Tuning a minibinder against an Akkermansia ApaG domain

An exposed β-strand poses a double chemical problem for a binder. Its backbone needs hydrogen-bond partners, while the side chains around it mix greasy surfaces with polar groups that are costly to strip of water. Here that strand belongs to an ApaG domain-containing protein from Akkermansia, and the binder is a 65-residue miniprotein.

Target sequence, possibly one domain of the protein: MVLPLLTSLEVRLTPRSLYLRNEKLERMIRDDGRIPMPYNVSIRNAGDGAVRIIGKKWTVRSHEDGTQVIEGDELFGSRPLLCQGQIFAFNGLQMLRLPARIQLTLLVRDEAGILYHTDPVSLKW

Starting binder: MYQIEFRPEKEVIDPETGKKVTAYKLTVTDLDTGEFEADNVLVKDDEELAEKIVEALERFRRRRR

In silico complex, binder last:
Amino acid sequence: MVLPLLTSLEVRLTPRSLYLRNEKLERMIRDDGRIPMPYNVSIRNAGDGAVRIIGKKWTVRSHEDGTQVIEGDELFGSRPLLCQGQIFAFNGLQMLRLPARIQLTLLVRDEAGILYHTDPVSLKW
Amino acid sequence: MYQIEFRPEKEVIDPETGKKVTAYKLTVTDLDTGEFEADNVLVKDDEELAEKIVEALERFRRRRR
Repeated sequence: MVLPLLTSLEVRLTPRSLYLRNEKLERMIRDDGRIPMPYNVSIRNAGDGAVRIIGKKWTVRSHEDGTQVIEGDELFGSRPLLCQGQIFAFNGLQMLRLPARIQLTLLVRDEAGILYHTDPVSLKW
Repeated sequence: MYQIEFRPEKEVIDPETGKKVTAYKLTVTDLDTGEFEADNVLVKDDEELAEKIVEALERFRRRRR
């Protein structure tokens, strides 16, 4: 079944500078060969009605590590409700061997109970 | 392979020190198994946040070994 696309829920996936300096983290990176790639996700409801985020799908692709898919039915142990104009945002670190790409799609539900997916957003390194 | 996600939730007063700390939700996911762990952590600054992230990674690395 193909879900309709909801474009009024604006999802942005952007790179971030890692400003959390820590010697133990740097040692872990060197031991494993994977590095922490920082990002920010910002989700804004530009539409007229409330929307609930009820699922997520991350697709993580690394040339050296292959492709992994992470699906979940919650964000941070909850299903956030975004009223008109509200923003839900978070930071992440993806441990990867480069070159790599991450992609996020959300599953959302409107006030009528209709399910949608968001436009996939991607970040490459 | 791991994914770590975090966001601040609120500021609270640490009853032991009387100082403001930030409550974060922290999620660590092991992409190889699909297992994840969600925590609430209290940190006074970015250095403590980094330490909590390292602790979560160390737990998951040891589980892989």

In the starting model, the binder's first strand pairs with the target's backbone from Asn91 to Met95, and its helix lies against the target's Leu20 to Met28 stretch. All structures and effects described here come from computation, with no experimental measurement. Each candidate makes one change to the best design so far and is compared with it. The changed residue is always the binder's, and the partners named for it are the target's.

1. The first candidate changes lysine 25 to isoleucine on the second strand, where the lysine rests against Phe76. Predicted affinity holds about level. Isoleucine reaches the same ring, suggesting that either side chain supplies enough hydrocarbon in this setting. The starting design stays.

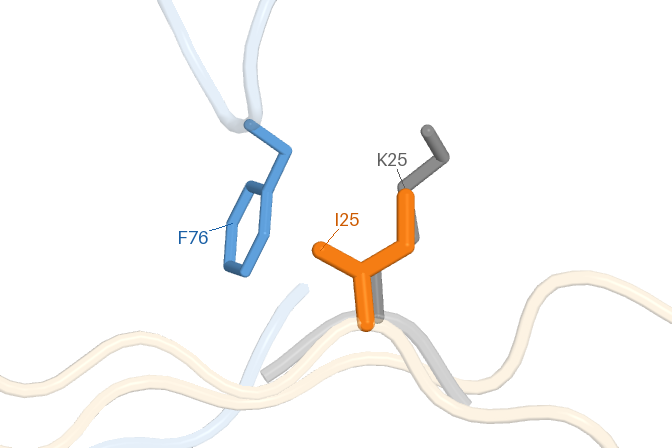
Lysine 25 to isoleucine beside the target's Phe76, with the old side chain gray, the new one orange and target residues blue. Here and below, any dashes link polar atoms that lie close in one sampled model; the discussion ignores those that don't recur across predictions.

2. On the first strand, tyrosine 2 goes to serine. The tyrosine uses its backbone to hydrogen-bond with Gln94 and Met95. This is a predicted loss. Serine keeps only the Met95 bond, and the binder's Gln3 also loses its bond to Gln94. A large ring may help hold this end of the strand in position, even when the bonds themselves come from the backbone.

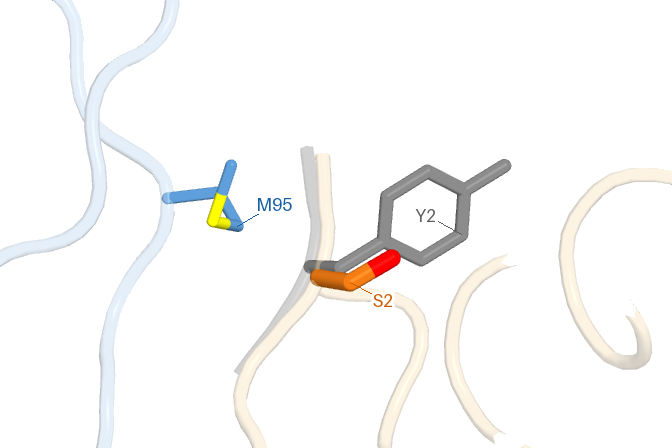
Tyrosine 2 to serine, with the target's Met95.

3. Phenylalanine 6, which pairs with the backbone of Asn91 and leans on that residue, becomes leucine. The candidate underperforms in silico. Both contacts survive, but others slip, including the bond from the binder's Glu5 to the target's Tyr39. Perhaps a flat ring seats the strand better than a branched side chain does, though the local contacts don't show why.

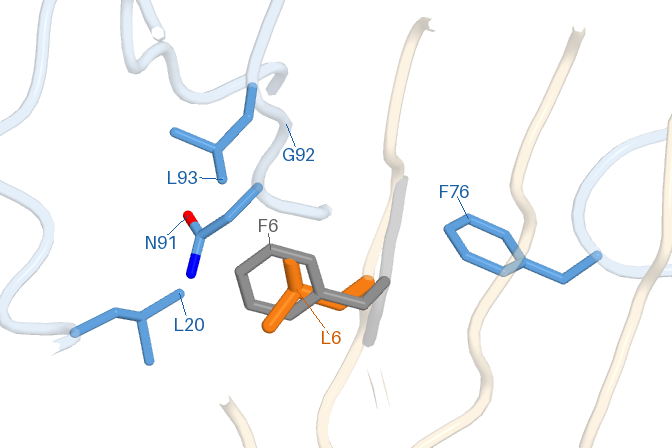
Phenylalanine 6 to leucine among the target's Leu20, Phe76, Asn91, Gly92 and Leu93.

4. Next comes arginine 7 to leucine. This first-strand arginine lies against Phe76, Phe88 and Phe90 and hydrogen-bonds to the backbone of Ala89. The change is expected to hurt. Leucine touches all three rings but cannot make the hydrogen bond, so this aromatic patch seems to want a polar tip as well as a greasy stem.

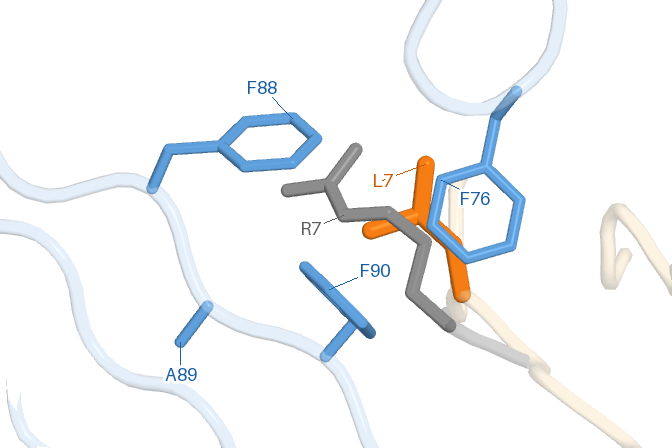
Arginine 7 to leucine near the target's Phe76, Phe88, Ala89 and Phe90.

5. Threonine 29, on the second strand and only grazing Ile70, is changed to isoleucine. Predicted affinity falls. Isoleucine makes just glancing contact with Lys56 and Ile70, while the binder's Tyr2 and Glu5 lose hydrogen bonds to the target's Gln94 and Tyr39. The extra bulk may nudge the neighboring strand without adding useful packing.

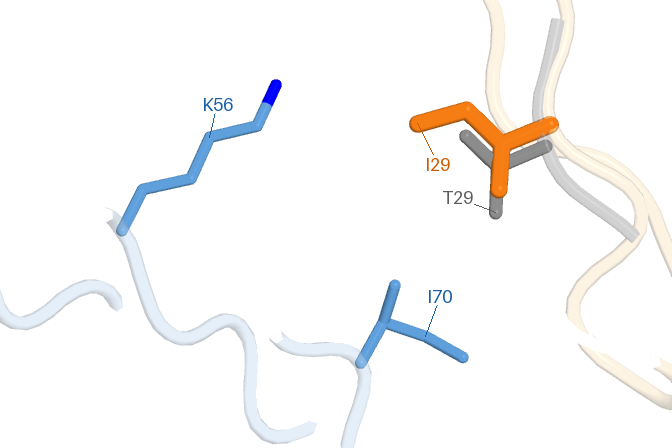
Threonine 29 to isoleucine, with the target's Lys56 and Ile70.

6. This candidate changes arginine 7 to isoleucine, again replacing the side chain that spans the three phenylalanines and bonds to Ala89. It is predicted to be harmful. Isoleucine keeps the ring contacts and adds Leu75, but the Ala89 bond is gone. As with leucine, hydrophobic contact apparently cannot make up for the long, charged side chain.

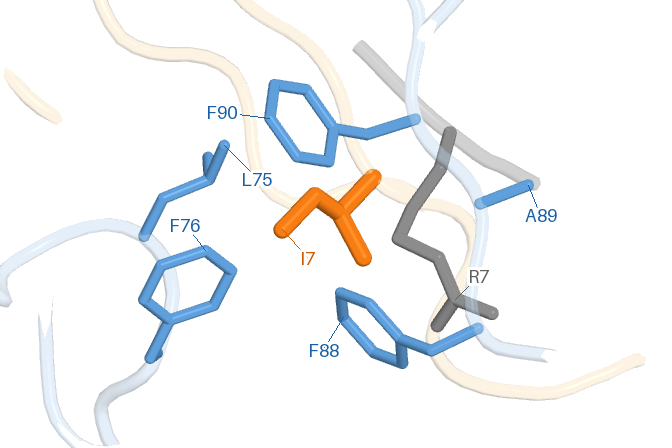
Arginine 7 to isoleucine near the target's Leu75, Phe76, Phe88, Ala89 and Phe90.

7. In the middle of the first strand, glutamate 5 becomes asparagine. The glutamate hydrogen-bonds to Tyr39 and Trp58, forms a salt bridge with Lys56, and sits against Phe76 and Phe90. The result is a predicted gain, and this becomes the best design so far. Asparagine keeps the Tyr39 bond and both ring contacts while giving up Trp58 and the salt bridge. Meanwhile, the binder's Lys25 gains a bond to the backbone of the target's Phe76, and the binder's Thr27 settles against that ring. A short, neutral amide probably costs less to bury among aromatics and may let the second strand approach.

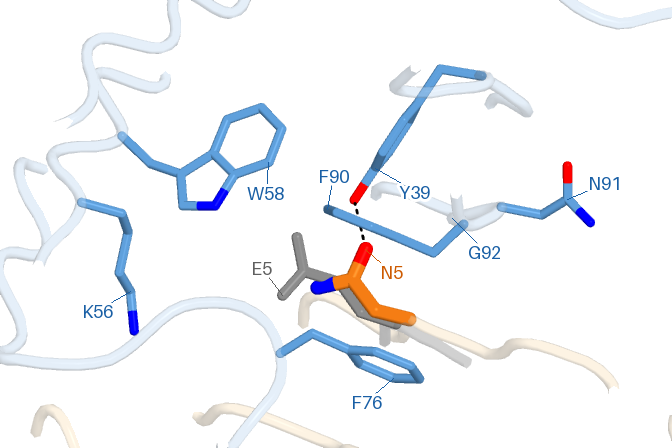
Glutamate 5 to asparagine among the target's Tyr39, Lys56, Trp58, Phe76, Phe90, Asn91 and Gly92.

8. With Asn5 carried forward, phenylalanine 6 goes to tyrosine. The phenylalanine now touches Leu18, Asn91, Gly92 and Leu93, besides pairing with the Asn91 backbone. The change is predicted to be harmless but no improvement, and is not kept. Tyrosine gains a hydrogen bond to Arg16 and loses both leucine contacts, plausibly an even trade. Together with the leucine candidate, this suggests that the ring is what matters.

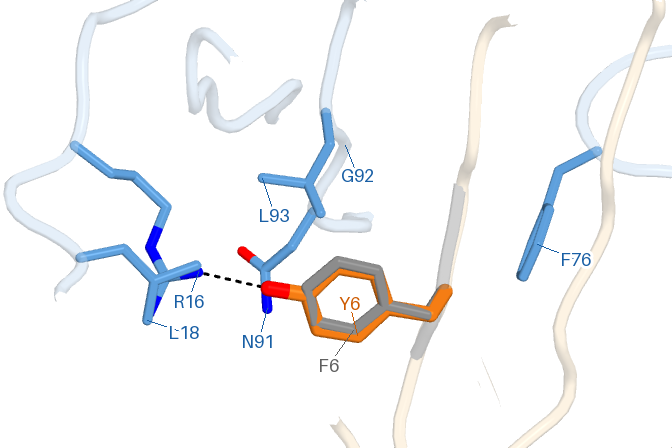
Phenylalanine 6 to tyrosine, with the target's Arg16, Leu18, Phe76, Asn91, Gly92 and Leu93.

9. Threonine 29, still only brushing Ile70, becomes valine. There is no clear predicted gain or loss, so threonine stays. Valine has nearly the same shape and makes the same faint contact. The hydroxyl thus looks dispensable, and isoleucine's earlier trouble may have been its size.

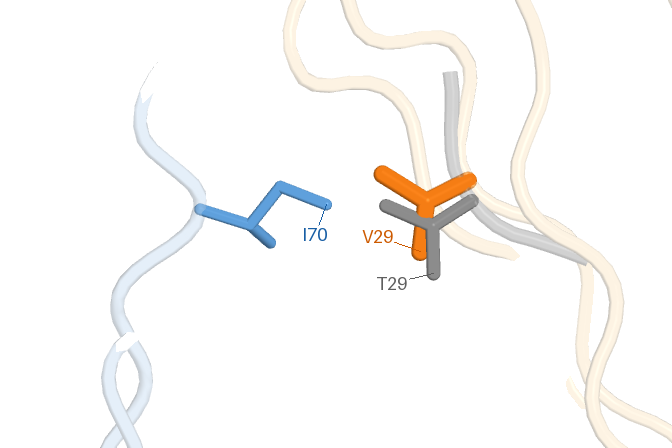
Threonine 29 to valine beside the target's Ile70.

10. In the loop after the second strand, leucine 31 is changed to isoleucine. The leucine nestles against Val60, Gln68 and Ile70. The candidate performs about equally in silico and is set aside. Isoleucine meets the same three residues, so moving the branch point seems to offer this patch nothing new.

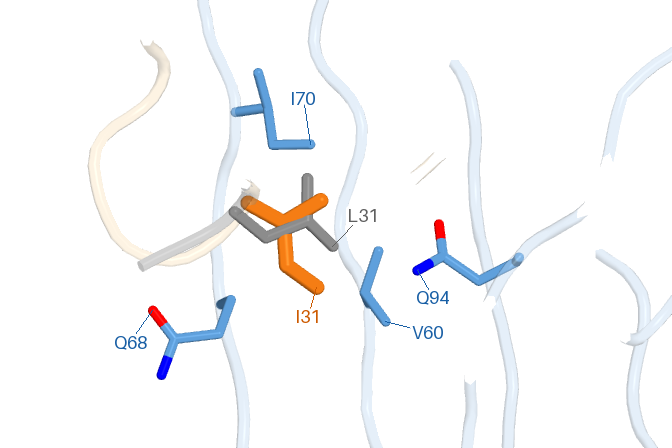
Leucine 31 to isoleucine near the target's Val60, Gln68, Ile70 and Gln94.

11. On the helix, aspartate 46 goes to glycine. The aspartate by now makes only marginal contact with Leu20. Predicted affinity scarcely moves, and the change is dropped. Glycine is just as loosely associated with Leu20, which suggests that the side chain here contributes little to the interface.

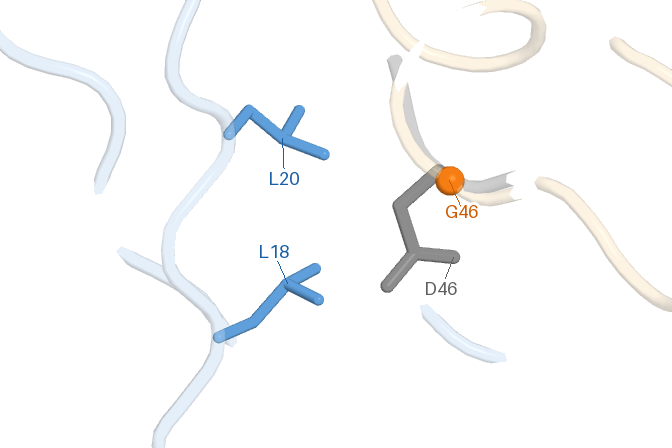
Aspartate 46 to glycine, with the target's Leu18 and Leu20.

12. Aspartate 32, a loop residue that skims Gln68, becomes asparagine. This is expected neither to help nor to hurt, and aspartate remains. The contact is equally faint afterward. Removing a negative charge probably matters little at the rim, where the side chain can stay in water.

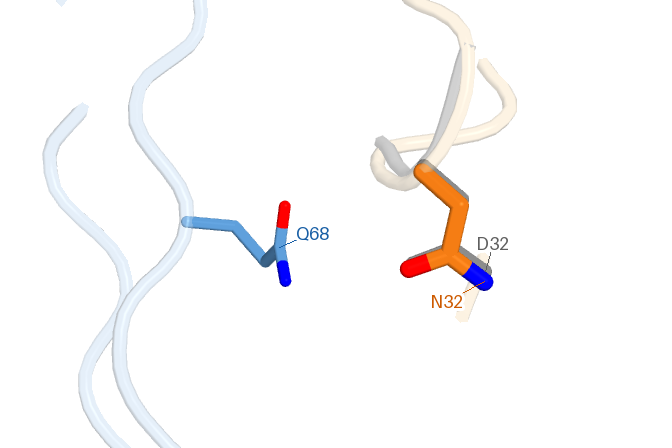
Aspartate 32 to asparagine beside the target's Gln68.

13. Now tyrosine 2 is changed to phenylalanine. The tyrosine makes its backbone bonds to Gln94 and Met95, and in the best design so far it also packs against Met95. The predicted effect is neutral, so tyrosine stays. Phenylalanine preserves every one of these contacts. Read alongside serine, this implies that the ring is useful and its hydroxyl optional.

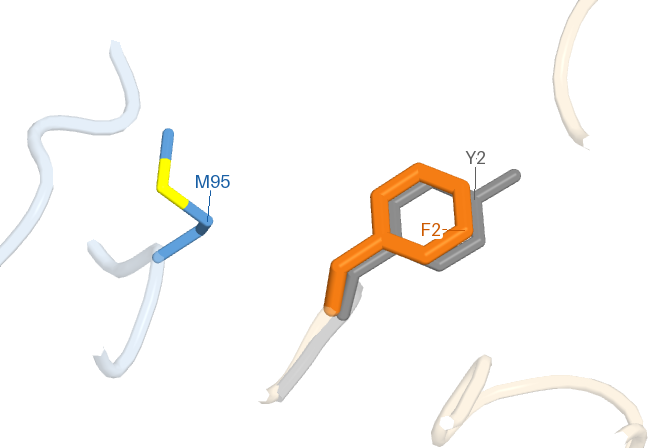
Tyrosine 2 to phenylalanine, with the target's Met95.

14. Leucine 31, in its loop against Val60, Gln68 and Ile70, goes to methionine. Predicted affinity rises, making this the best design so far. Methionine keeps Ile70 and trades the other two for Trp58. The binder's Gln3 also gains packing on the target's Tyr39, and the binder's Phe36 on the target's Glu74. The likely advantage is reach: an unbranched, flexible side chain can get to an indole ring that neither leucine nor isoleucine packs against.

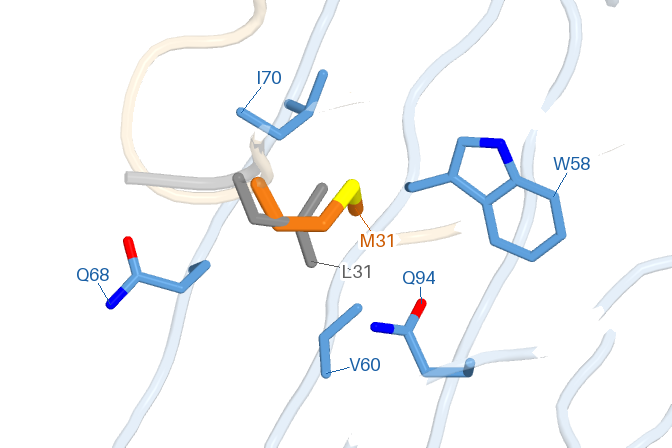
Leucine 31 to methionine among the target's Trp58, Val60, Gln68, Ile70 and Gln94.

15. With Asn5 and Met31 both in place, arginine 7 becomes lysine. The arginine still covers Phe76, Phe88 and Phe90 and bonds to the Ala89 backbone. The swap is predicted to be harmless, with no gain to carry forward. Lysine lets go of Phe88 but keeps the other rings and the hydrogen bond. That fits the leucine and isoleucine candidates: a long stem ending in a positively charged donor seems to count for more than touching every ring.

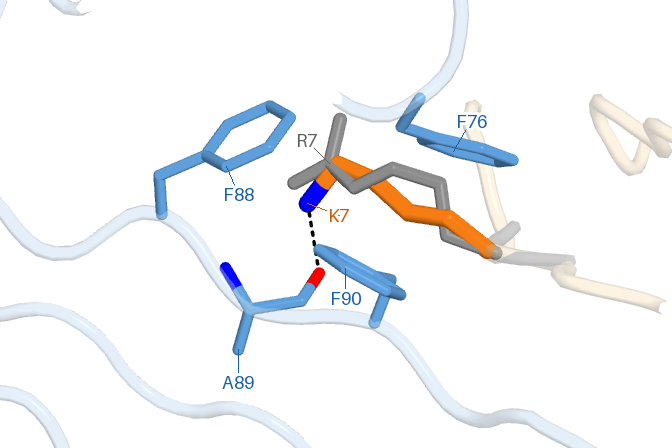
Arginine 7 to lysine near the target's Phe76, Phe88, Ala89 and Phe90.

16. On the first strand, glutamine 3 is changed to leucine. The glutamine both packs against and hydrogen-bonds to Tyr39, Trp58 and Gln94. The predicted loss is large. Leucine touches the same residues but makes none of the bonds. It probably covers their polar groups without replacing the water they lose, a reminder that tyrosine and tryptophan are more than greasy surfaces.

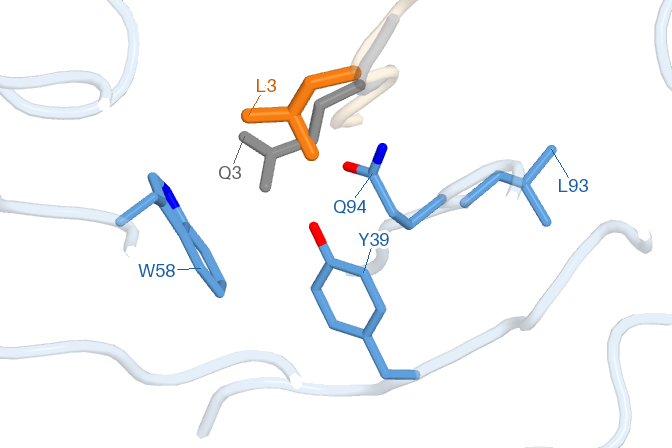
Glutamine 3 to leucine among the target's Tyr39, Trp58, Leu93 and Gln94.

17. Farther along that strand, glutamate 9 goes to leucine. The glutamate has only a slight brush with Phe76. This change is expected to hurt. Leucine finds no lasting partner, and the binder's Lys25 loses its bond to the backbone of the target's Gly77. The glutamate may help position that lysine, although its own target contacts don't explain the result.

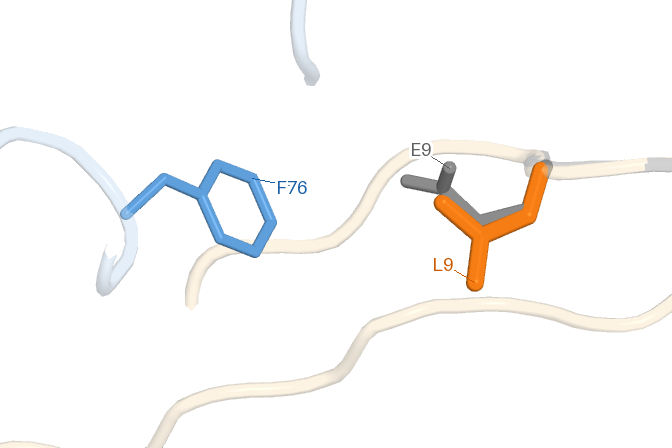
Glutamate 9 to leucine, with the target's Phe76.

18. Asparagine 5, bonded to Tyr39 and resting on Phe76 and Phe90, becomes glutamine. The candidate underperforms in silico. Glutamine keeps those contacts, but the binder's Gln3, Phe6 and Phe36 lose packing on the target's Tyr39, Gly92 and Gly77, respectively. Glutamine and glutamate are both one carbon longer than asparagine, so asparagine's advantage may lie in its length at least as much as in its neutrality.

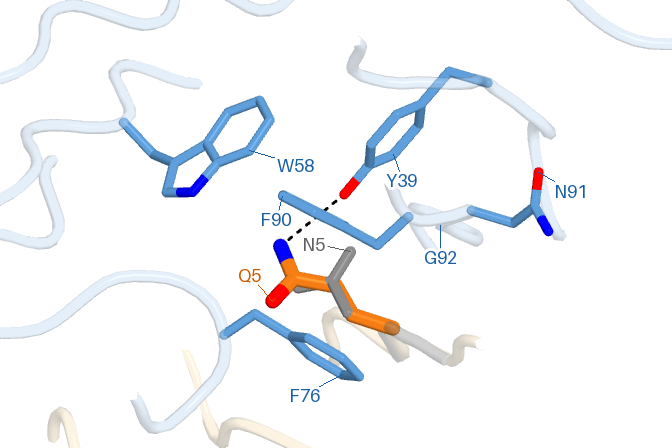
Asparagine 5 to glutamine among the target's Tyr39, Trp58, Phe76, Phe90, Asn91 and Gly92.

19. Lysine 25 to isoleucine is tried again on the current design, where the lysine packs against Phe76 and hydrogen-bonds to the backbones of Phe76 and Gly77. Predicted affinity falls. Isoleucine keeps only the ring contact. The same change was neutral in the starting design, probably because the lysine had no such bonds to lose. A position's tolerance can shift once its neighbors change.

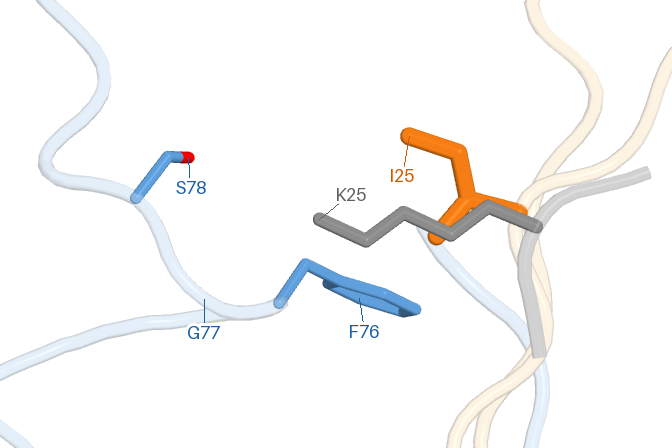
Lysine 25 to isoleucine beside the target's Phe76, Gly77 and Ser78.

The best design overall is candidate 14, which carries glutamate 5 to asparagine and leucine 31 to methionine. It shows a large predicted gain over the start, and its interface is modelled with confidence.

Final binder: MYQINFRPEKEVIDPETGKKVTAYKLTVTDMDTGEFEADNVLVKDDEELAEKIVEALERFRRRRR

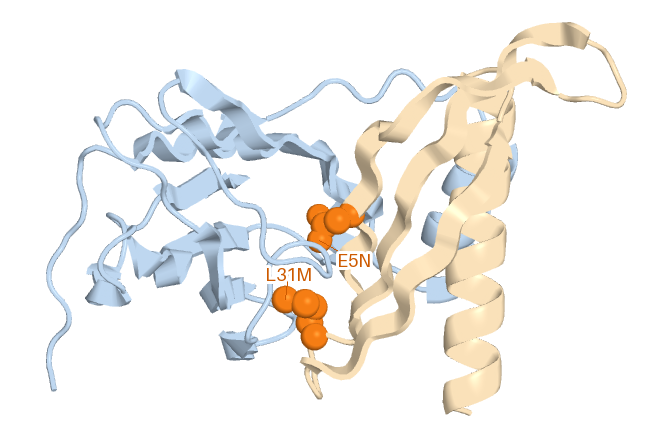
The whole final complex, with the target pale blue, the binder pale orange and the side chains that differ from the start as orange spheres.

What does this target want? The predictions favor a binder strand paired with the target's Asn91, Leu93 and Met95 through binder positions 6, 4 and 2, with aromatic rings at 2 and 6. The side chains in between need polar ends: glutamine at 3 for the target's Tyr39, Trp58 and Gln94, a short asparagine at 5 for its Tyr39, and arginine or lysine at 7 to cross its phenylalanines and reach the Ala89 backbone.

Around that strand, they favor the binder's Lys25 bonding to the target's Phe76–Gly77 backbone, Glu9 retained in the binder, and methionine at 31 against the target's Trp58 and Ile70. The binder's Ala50, Val54 and Leu57 add helical packing along the target's Leu20 to Met28 stretch, though they were never varied. Binder positions 32 and 46 tolerate the changes tried.

The predictions argue against giving up the rings at 2 and 6, lengthening residue 5 or enlarging residue 29. Above all, they disfavor purely hydrophobic replacements for the hydrogen-bonding side chains at 3, 7 and 25, however greasy the target's surface looks there.